The target was a HIT domain-containing protein.

Target sequence: MADCELCEESDGDIIFRNEQLRVVLVVDANYPGFCRVIWNAHVSEMTDLAIADRSTLMRTVCQVEAAQREVLQPEKINLASLGNMVPHLHWHLIPRFADDAHFPHPIWAASVRQTADEVLTQRRALLPALRAAVIRYVSCTS

Starting minibinder sequence: GLEEEAARLERRVERAARLPKEEFRVEAVRLAREASEALERALEENMRRPSAELRRIISRLRRVVYRVQLLAEEKDVANDRAFINALTLYRQLV

Folding the sequences together gives this model.
């Protein structure tokens, strides 16, 4: 049934939500800390947003990136809007590590390795700290 | 059609939740692949002829993939290479 407890979690793990946008933790066992920033209204492109809203969205993207860098210390953060199949404005924020399943390729390529289970477990253990950091950064107005 | 397929996949994932680990391992790969393929078709159709019905189907299929991934983590099979690769199409649909 679409209305069960799991259906609510099927919208992703919402870390932060306000009237304009939400930050979601993506469930991907191979990419712990993968986040999306989703604009709430059905808008297709960045340039469909008024300047102030565009600034709000990109500020939030950068705040989430800062939280990811602080907590996970990745090799790189991949930022991508994309949306060819889902034309509703959202940004992907993907922490990348030299030992991840696809590095240096995009995560939508074929995998080229298997990250050690212990490493993935250690990164997943950081997710509570990541949630707290995201909330801290996006709530800061300084 | 796509609605019937989504309903079938939803039932399959809930049956799969009760499988022993080694049986789940095989079924999870199939579910990830099949749900992703159905999702792709639903997204393509909604691009051609947008509708609220198709958007509901898309949402249901995304929840199937989400559910399969949670179960894969719970059953400690999410790092299997076959499972990682079964999600390739899904990752392309973002």
């Amino acid at each position: 049934m679409a209305d069960c407890e799991l259906c609510e979690e099927s919208d992703g793990d919402i870390i932060f939500r306000n009237e304009q946008l939400r930050v979601v933790l993506v469930v991907d066992a191979n990419y712990p800390g993968f986040c999306r920033v989703i604009w709430n209204a059905h808008v297709s492109e960045m340039t469909d947003l008024a300047i102030a809203d565009r600034s709000t969205l990109m500020r939030t993207v950068c705040q989430v990136e800062a939280a990811q860098r602080e907590v996970l210390q990745p090799e790189k953060i991949n930022l991508a809007s994309l949306g060819n199949m889902v034309p509703h404005l959202h940004w992907h924020l993907i922490p990348r590590f030299a030992d991840d399943a696809h590095f240096p390729h995009p995560i939508w390529a074929a995998s080229v390795r298997q990250t050690a289970d212990e490493v993935l477990t250690q990164r997943r253990a950081l997710l509570p700290a990541l949630r707290a950091a995201v909330i801290r950064y996006v709530s800061c107005t300084s | 059609g796509l609605e019937e397929e989504a309903a079938r996949l939803e039932r399959r994932v809930e049956r799969a939740a009760r499988l022993p680990k080694e049986e789940f391992r095989v079924e999870a790969v199939r579910l990830a692949r099949e749900a992703s393929e159905a999702l792709e078709r639903a997204l393509e159709e909604n691009m051609r002829r947008p509708s609220a019905e198709l958007r509901r189907i898309i949402s249901r299929l995304r929840r199937v993939v989400y559910r399969v991934q949670l179960l894969a983590e719970e059953k400690d099979v999410a790092n299997d290479r076959a499972f990682i690769n079964a999600l390739t199409l899904y990752r392309q649909l973002v």

All structures and effects described here were computed, with each predicted complex judged at its binding interface, and none was measured.

The p.Arg91Leu mutant was predicted to destabilize the complex severely. In the starting design, Arg91 on binder helix 4 formed a salt bridge with target Asp28 and lay against target Ile107 and Trp108. Arginine can pair its charged tip with an acid while its stem covers nonpolar surface, whereas leucine offers only the nonpolar part. The mutant could not be placed reliably on the target, so the role of the lost charge was an inference. The starting design remained the template, the best design so far and the base for the next edit.

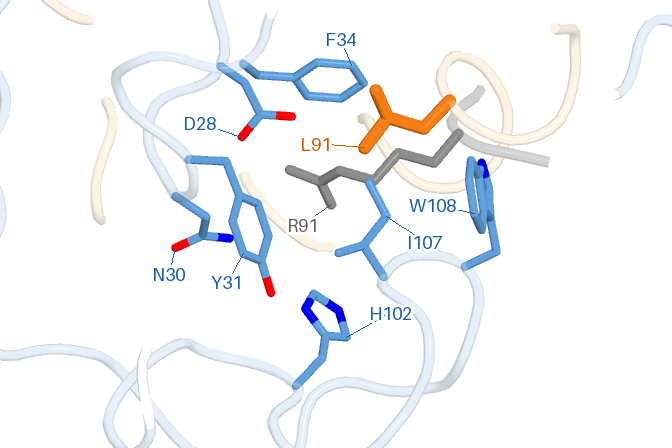
Close-up of p.Arg91Leu, with the old side chain in gray, the new one in orange and target residues, including Asp28, Ile107 and Trp108, in blue. The close-ups each come from a single predicted structure, whose polar contacts are dashed; the text follows the consensus of the predictions, so the two can differ.

The edit p.Ile84Gly was expected to reduce affinity. Ile84, also on binder helix 4, had rested against target Asn30 and Ala101, and with glycine the binding arrangement became uncertain. Removing the side chain probably cost that packing and may also have loosened the helix. Isoleucine was retained.

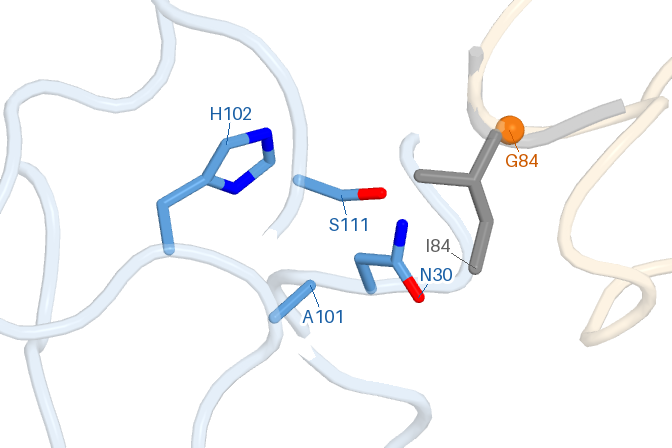
The p.Ile84Gly site with target Asn30, Ala101, His102 and Ser111.

For p.Arg67Lys, the computed effect was neutral. Neither side chain made a persistent target contact from this position on binder helix 3, and both carry a positive charge. A hydrogen bond between binder Asn79 and target Asn30 disappeared without evident cost. The template stayed as it was.

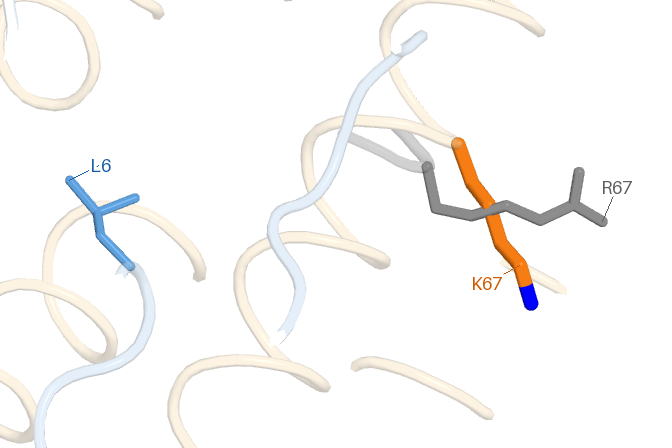
The p.Arg67Lys site with target Leu6.

Introducing p.Arg91Pro was computed to be highly unfavorable. No dependable placement of the binder emerged. Proline cannot reproduce the arginine's salt bridge to target Asp28 and has little reach toward target Ile107 and Trp108. It also lacks the backbone amide hydrogen used in helical bonding, so distortion of helix 4 may have added to the loss. The edit was dropped.

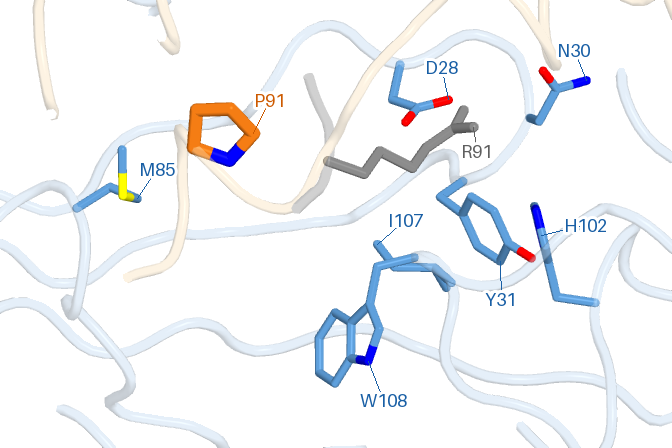
The p.Arg91Pro mutant laid onto the template's pose, with target residues including Asp28, Ile107 and Trp108.

With p.Glu73Val, affinity was expected to be greatly enhanced. Glu73 on binder helix 3 had touched target Ala29; valine kept that contact and also packed against target Arg124. Elsewhere, target Asn30 exchanged its hydrogen bond with binder Asn79 for bonds with binder Arg91 and the backbone of binder Ala78, while binder Arg62 came near the like charge of target Arg36. A compact nonpolar group plausibly suited the alanine methyl and the arginine stem better than a carboxylate, which is costly to shield from water. This mutant became the template.

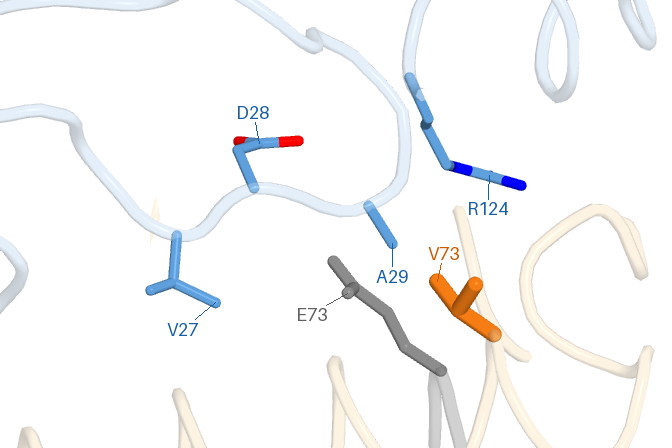
The p.Glu73Val site with target Val27, Asp28, Ala29 and Arg124.

Strong destabilization was predicted for p.Arg62Leu. Arg62 on binder helix 3 had made a salt bridge with target Glu5, although it also sat near target Arg36. Leucine removed that possible repulsion but found no lasting partner. Binder Val94 also lost its packing with target Leu82 and His92, gaining a backbone hydrogen bond to the latter. The salt bridge appeared to be worth more than relief from the nearby positive charge, and arginine was kept.

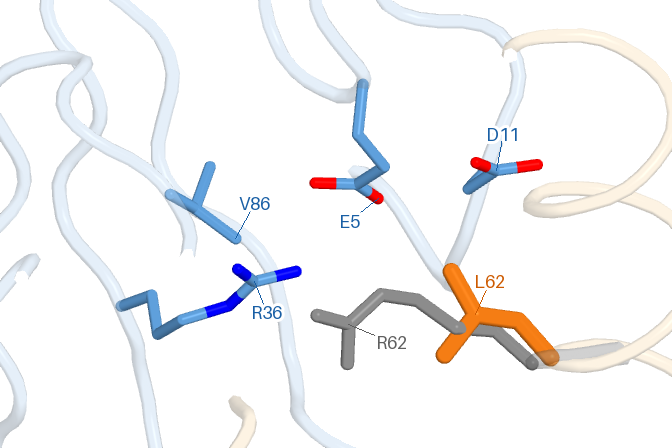
The p.Arg62Leu site with target Glu5, Asp11, Arg36 and Val86.

The p.Tyr66Asp mutant was computed to be favorable. On binder helix 3, aspartate contacted target Val27 just as tyrosine had, so that contact did not require an aromatic ring. The only added interaction lay elsewhere, a hydrogen bond from binder Arg81 to target Ser111, and the local contacts did not explain the gain. Asp66 joined Val73 in the template.

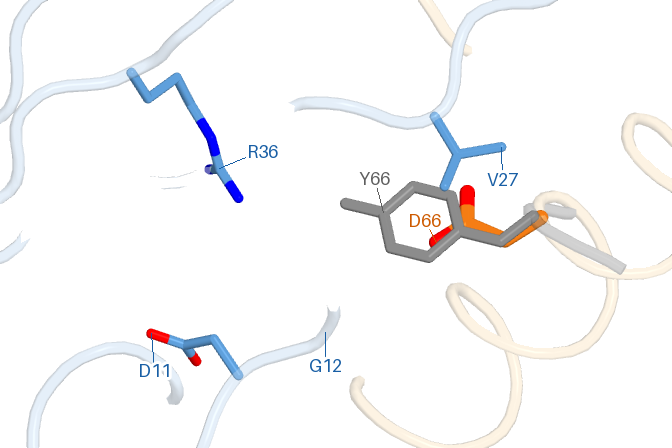
The p.Tyr66Asp site with target Asp11, Gly12, Val27 and Arg36.

Reduced affinity was expected from p.Asn85His. Asn85 on binder helix 4 had hydrogen-bonded to both the backbone and the side chain of target Ser111, whereas histidine held no consistent contact. Binder Arg81 traded a hydrogen bond with that serine for one with target Gln114, and binder Ile84 lost touch with target Ala101. The small amide probably met a bonding geometry that the bulkier ring could not. The edit was not carried forward.

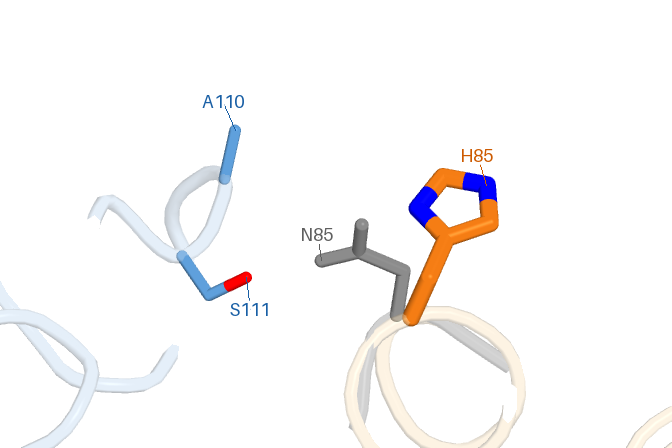
The p.Asn85His site with target Ala110 and Ser111.

The edit p.Arg91Met was predicted to destabilize the complex markedly. In this template, binder Arg91 paired with target Asp28, hydrogen-bonded to target Asn30 and lay against target Tyr31, Ile107 and Trp108. Methionine reached target Phe34 and Ile107 but made no polar bonds, and binder Val94 lost contact with target Leu82. Together with the leucine and proline mutants, this suggested that the site needed arginine's charged, hydrogen-bonding tip, for which a long flexible chain was no substitute. Arg91 stayed.

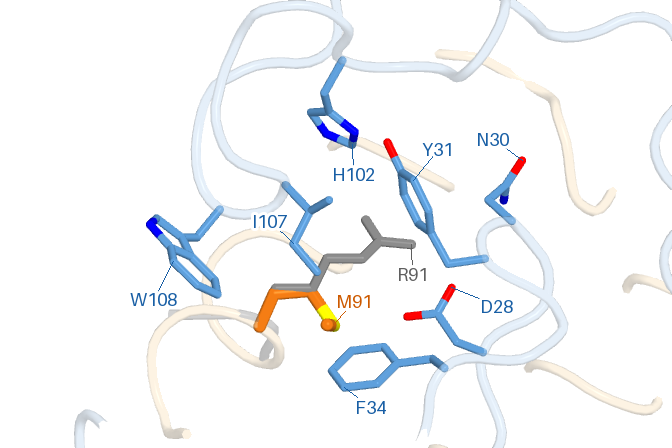
The p.Arg91Met site with target residues including Asp28, Asn30, Phe34 and Ile107.

For p.Asp76Arg, the prediction was a stabilized complex. Asp76, in the binder loop between helices 3 and 4, had placed its negative charge near target Asp117, and arginine turned that pairing into a salt bridge. Binder Asn79 gave up hydrogen bonds to target Gln114 and Asp117 for packing against them and lost contact with target Leu120, while binder Ile84 gained contact with target Ser111. Replacing repulsion with attraction likely outweighed the lost bonds. Arg76 was added to the template.

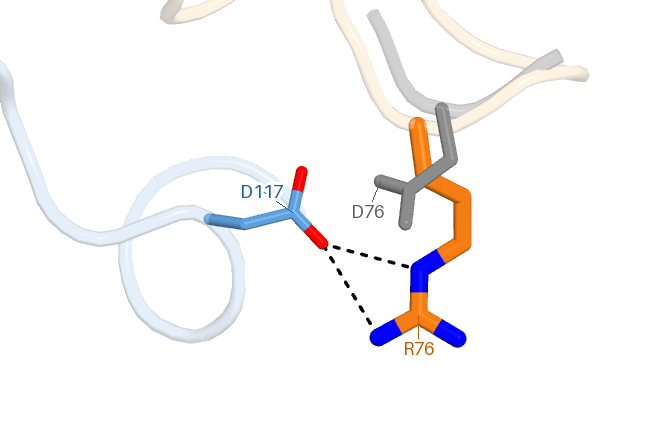
The p.Asp76Arg site with target Asp117.

An unfavorable effect was computed for p.Gln69Met. Gln69 on binder helix 3 had hydrogen-bonded to the target backbone at Val27 and Ala29 while also leaning on Val27. Methionine, similar in length, touched target Val27 and Asp28 but could not replace those bonds. Covering polar backbone groups without satisfying them was the probable penalty, and glutamine was retained.

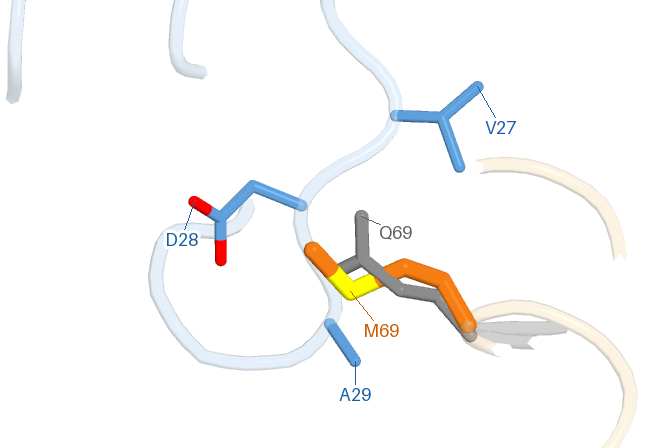
The p.Gln69Met site with target Val27, Asp28 and Ala29.

The reversion p.Asp66Tyr was expected to reduce affinity. Either residue again touched target Val27. Farther away, binder Arg55 lost its contacts with target Ala2, binder Arg91 swapped a backbone hydrogen bond to target Trp108 for packing, and the backbone of binder Asn79 regained its bond to target Gln114. The preference for aspartate thus held in both directions, though still without a clear local cause. The template kept Asp66.

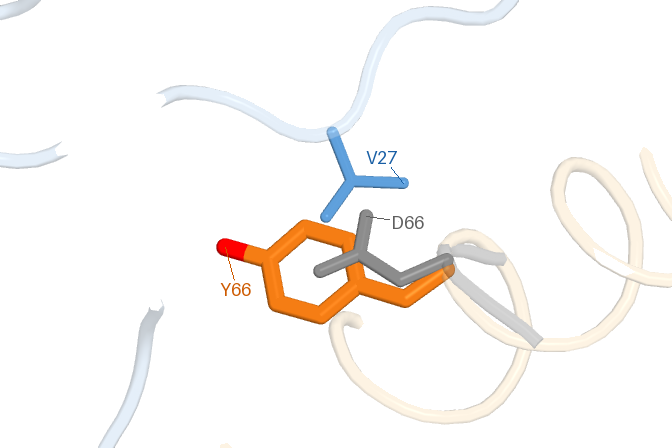
The p.Asp66Tyr site with target Val27.

Predicted stability was essentially unchanged by p.Arg55Lys. Arg55 on binder helix 3 had formed a salt bridge with target Glu8, bonded to the backbone of target Ala2 and touched target Ala2 and Cys4. Lysine preserved the Glu8 bridge and the Cys4 contact, and replaced the Ala2 interactions with a salt bridge to target Asp3. This acidic stretch seemed to accept either positive side chain. The template was left alone.

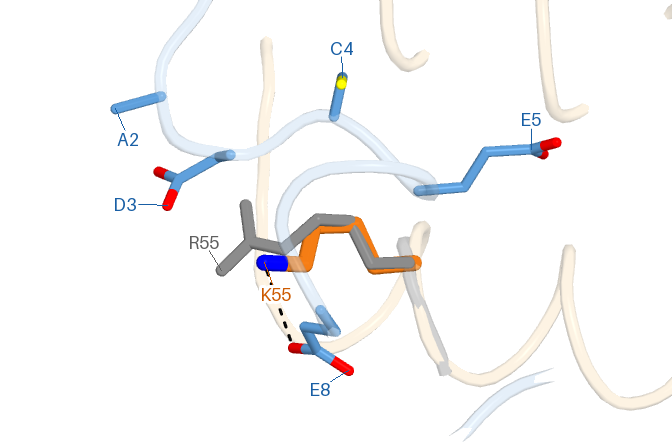
The p.Arg55Lys site with target Ala2, Asp3, Cys4, Glu5 and Glu8.

The p.Val94Ile mutant was expected to leave affinity about the same. Val94, the binder's last residue, had nestled against target Leu82 and His92, with main-chain hydrogen bonds to target Asn84 and Met85. Isoleucine instead touched target Phe34 and bonded through its backbone to target Arg36, His90 and His92. Contact with target Met85 also passed from binder Leu43 to binder Glu44. The chain end apparently settled into a comparable alternative arrangement, and valine was kept.

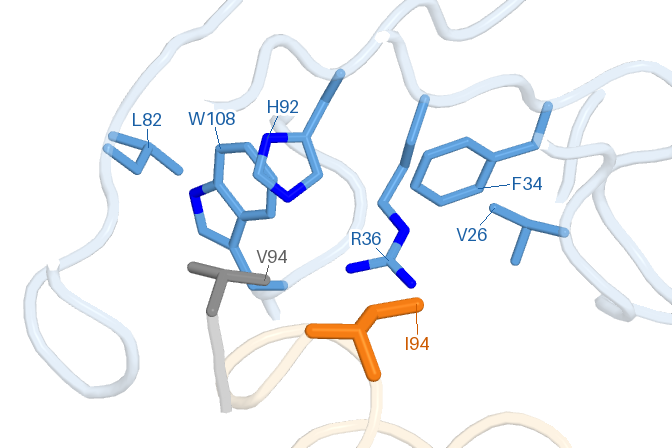
The p.Val94Ile site with target residues including Phe34, Arg36, Leu82 and His92.

A large reduction in affinity was expected for p.Arg81Ile. Arg81 on binder helix 4 had stretched along the target loop from Ser111 to Gln114, hydrogen-bonding to the serine's backbone and side chain. Isoleucine, shorter and nonpolar, made no sustained contact, and the binder shifted on the target. Binder Arg76 and Asn79 lost contacts with target Asp117, and binder Ile58 parted from target Glu5. These scattered losses suggested that Arg81 helped set the orientation of the whole binder. The edit was discarded.

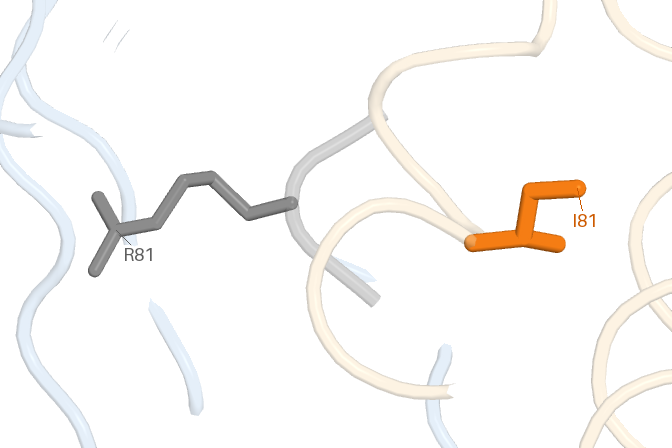
The p.Arg81Ile site with the old binder laid onto the new pose and no target residue close enough to be drawn.

The edit p.Val94Tyr was computed to be neither favorable nor unfavorable. In place of valine's contacts around target Leu82, Asn84 and Met85, tyrosine lay against target Phe34, Arg36, His92 and Ile107. It hydrogen-bonded to target Asp28 and, through its backbone, to target His90 and His92. Binder Arg55 meanwhile left target Ala2 for a salt bridge with target Asp3. As with isoleucine, the terminus seemed to trade interactions without net benefit, so Val94 remained.

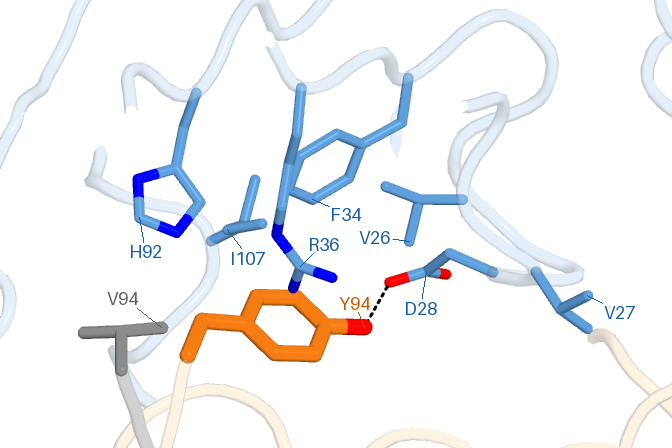
The p.Val94Tyr site with target residues including Asp28, Phe34, Arg36, His92 and Ile107.

With p.Ala78Leu, the complex was predicted to be strongly destabilized. Leucine preserved this binder loop position's backbone hydrogen bond to target Asn30 and added packing with target Ala29 and Leu120. Next to it, binder Asn79 stopped packing against target Gln114 and Asp117 but gained a backbone bond to Gln114, and the contacts of binder Val94 also rearranged. The extra bulk may have strained a closely fitted loop, although the contacts alone did not account for so large a penalty. Alanine was retained.

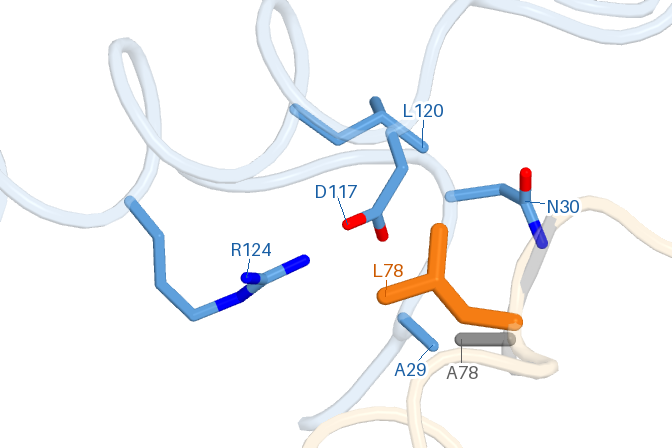
The p.Ala78Leu site with target Ala29, Asn30, Asp117, Leu120 and Arg124.

No appreciable change in affinity was expected from p.Gln92Ser. Gln92 on binder helix 4 had lain against target Trp108 and hydrogen-bonded to its backbone. Serine only grazed target Met85 and Trp108, while binder Arg55 picked up contact with target Glu5. The glutamine's bond may have offered little advantage over bonding to water. The edit was not adopted.

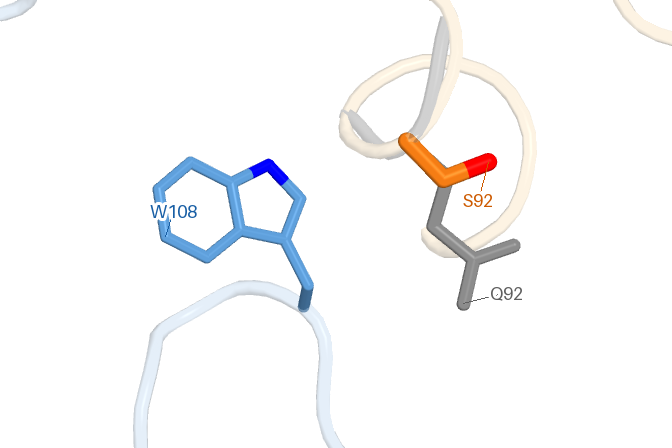
The p.Gln92Ser site with target Trp108.

The best design overall carried p.Tyr66Asp + p.Glu73Val + p.Asp76Arg. Its interface was modelled with confidence, and the edits together were expected to enhance affinity greatly over the starting design.

Final sequence: GLEEEAARLERRVERAARLPKEEFRVEAVRLAREASEALERALEENMRRPSAELRRIISRLRRVVDRVQLLAVEKRVANDRAFINALTLYRQLV

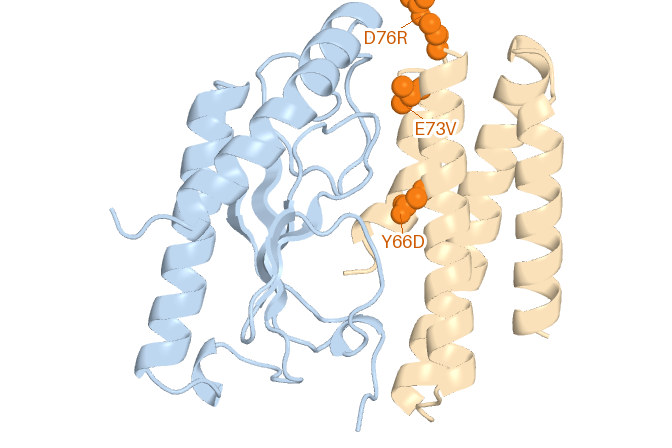
The whole final complex, with the target in pale blue, the binder in pale orange and the side chains that differ from the start as orange spheres.

The predictions favored a binder anchored by arginines: Arg91 against target Asp28 and the nearby nonpolar side chains, Arg81 along the target loop from Ser111 to Gln114, and Arg62 opposite target Glu5. Every nonpolar replacement tried at these positions carried a large computed penalty. Binder position 76 likewise did better with arginine than with an acid facing target Asp117. Among the uncharged contacts, the predictions favored amides at binder Gln69, for the target backbone at Val27 and Ala29, and at binder Asn85, for target Ser111. They also favored nonpolar packing from binder Val73 against target Ala29 and Arg124 and from binder Ile84 against target Asn30 and Ala101, along with a small residue at binder position 78 and, for unclear reasons, aspartate over tyrosine at 66.

Binder positions 55, 67, 92 and 94 tolerated the edits tried. The changes to avoid, on these predictions, were removing an anchoring arginine, placing an acid at binder position 73 or 76, replacing the amides at 69 and 85 with groups that lost their hydrogen bonds, putting glycine at 84 and adding bulk at 78.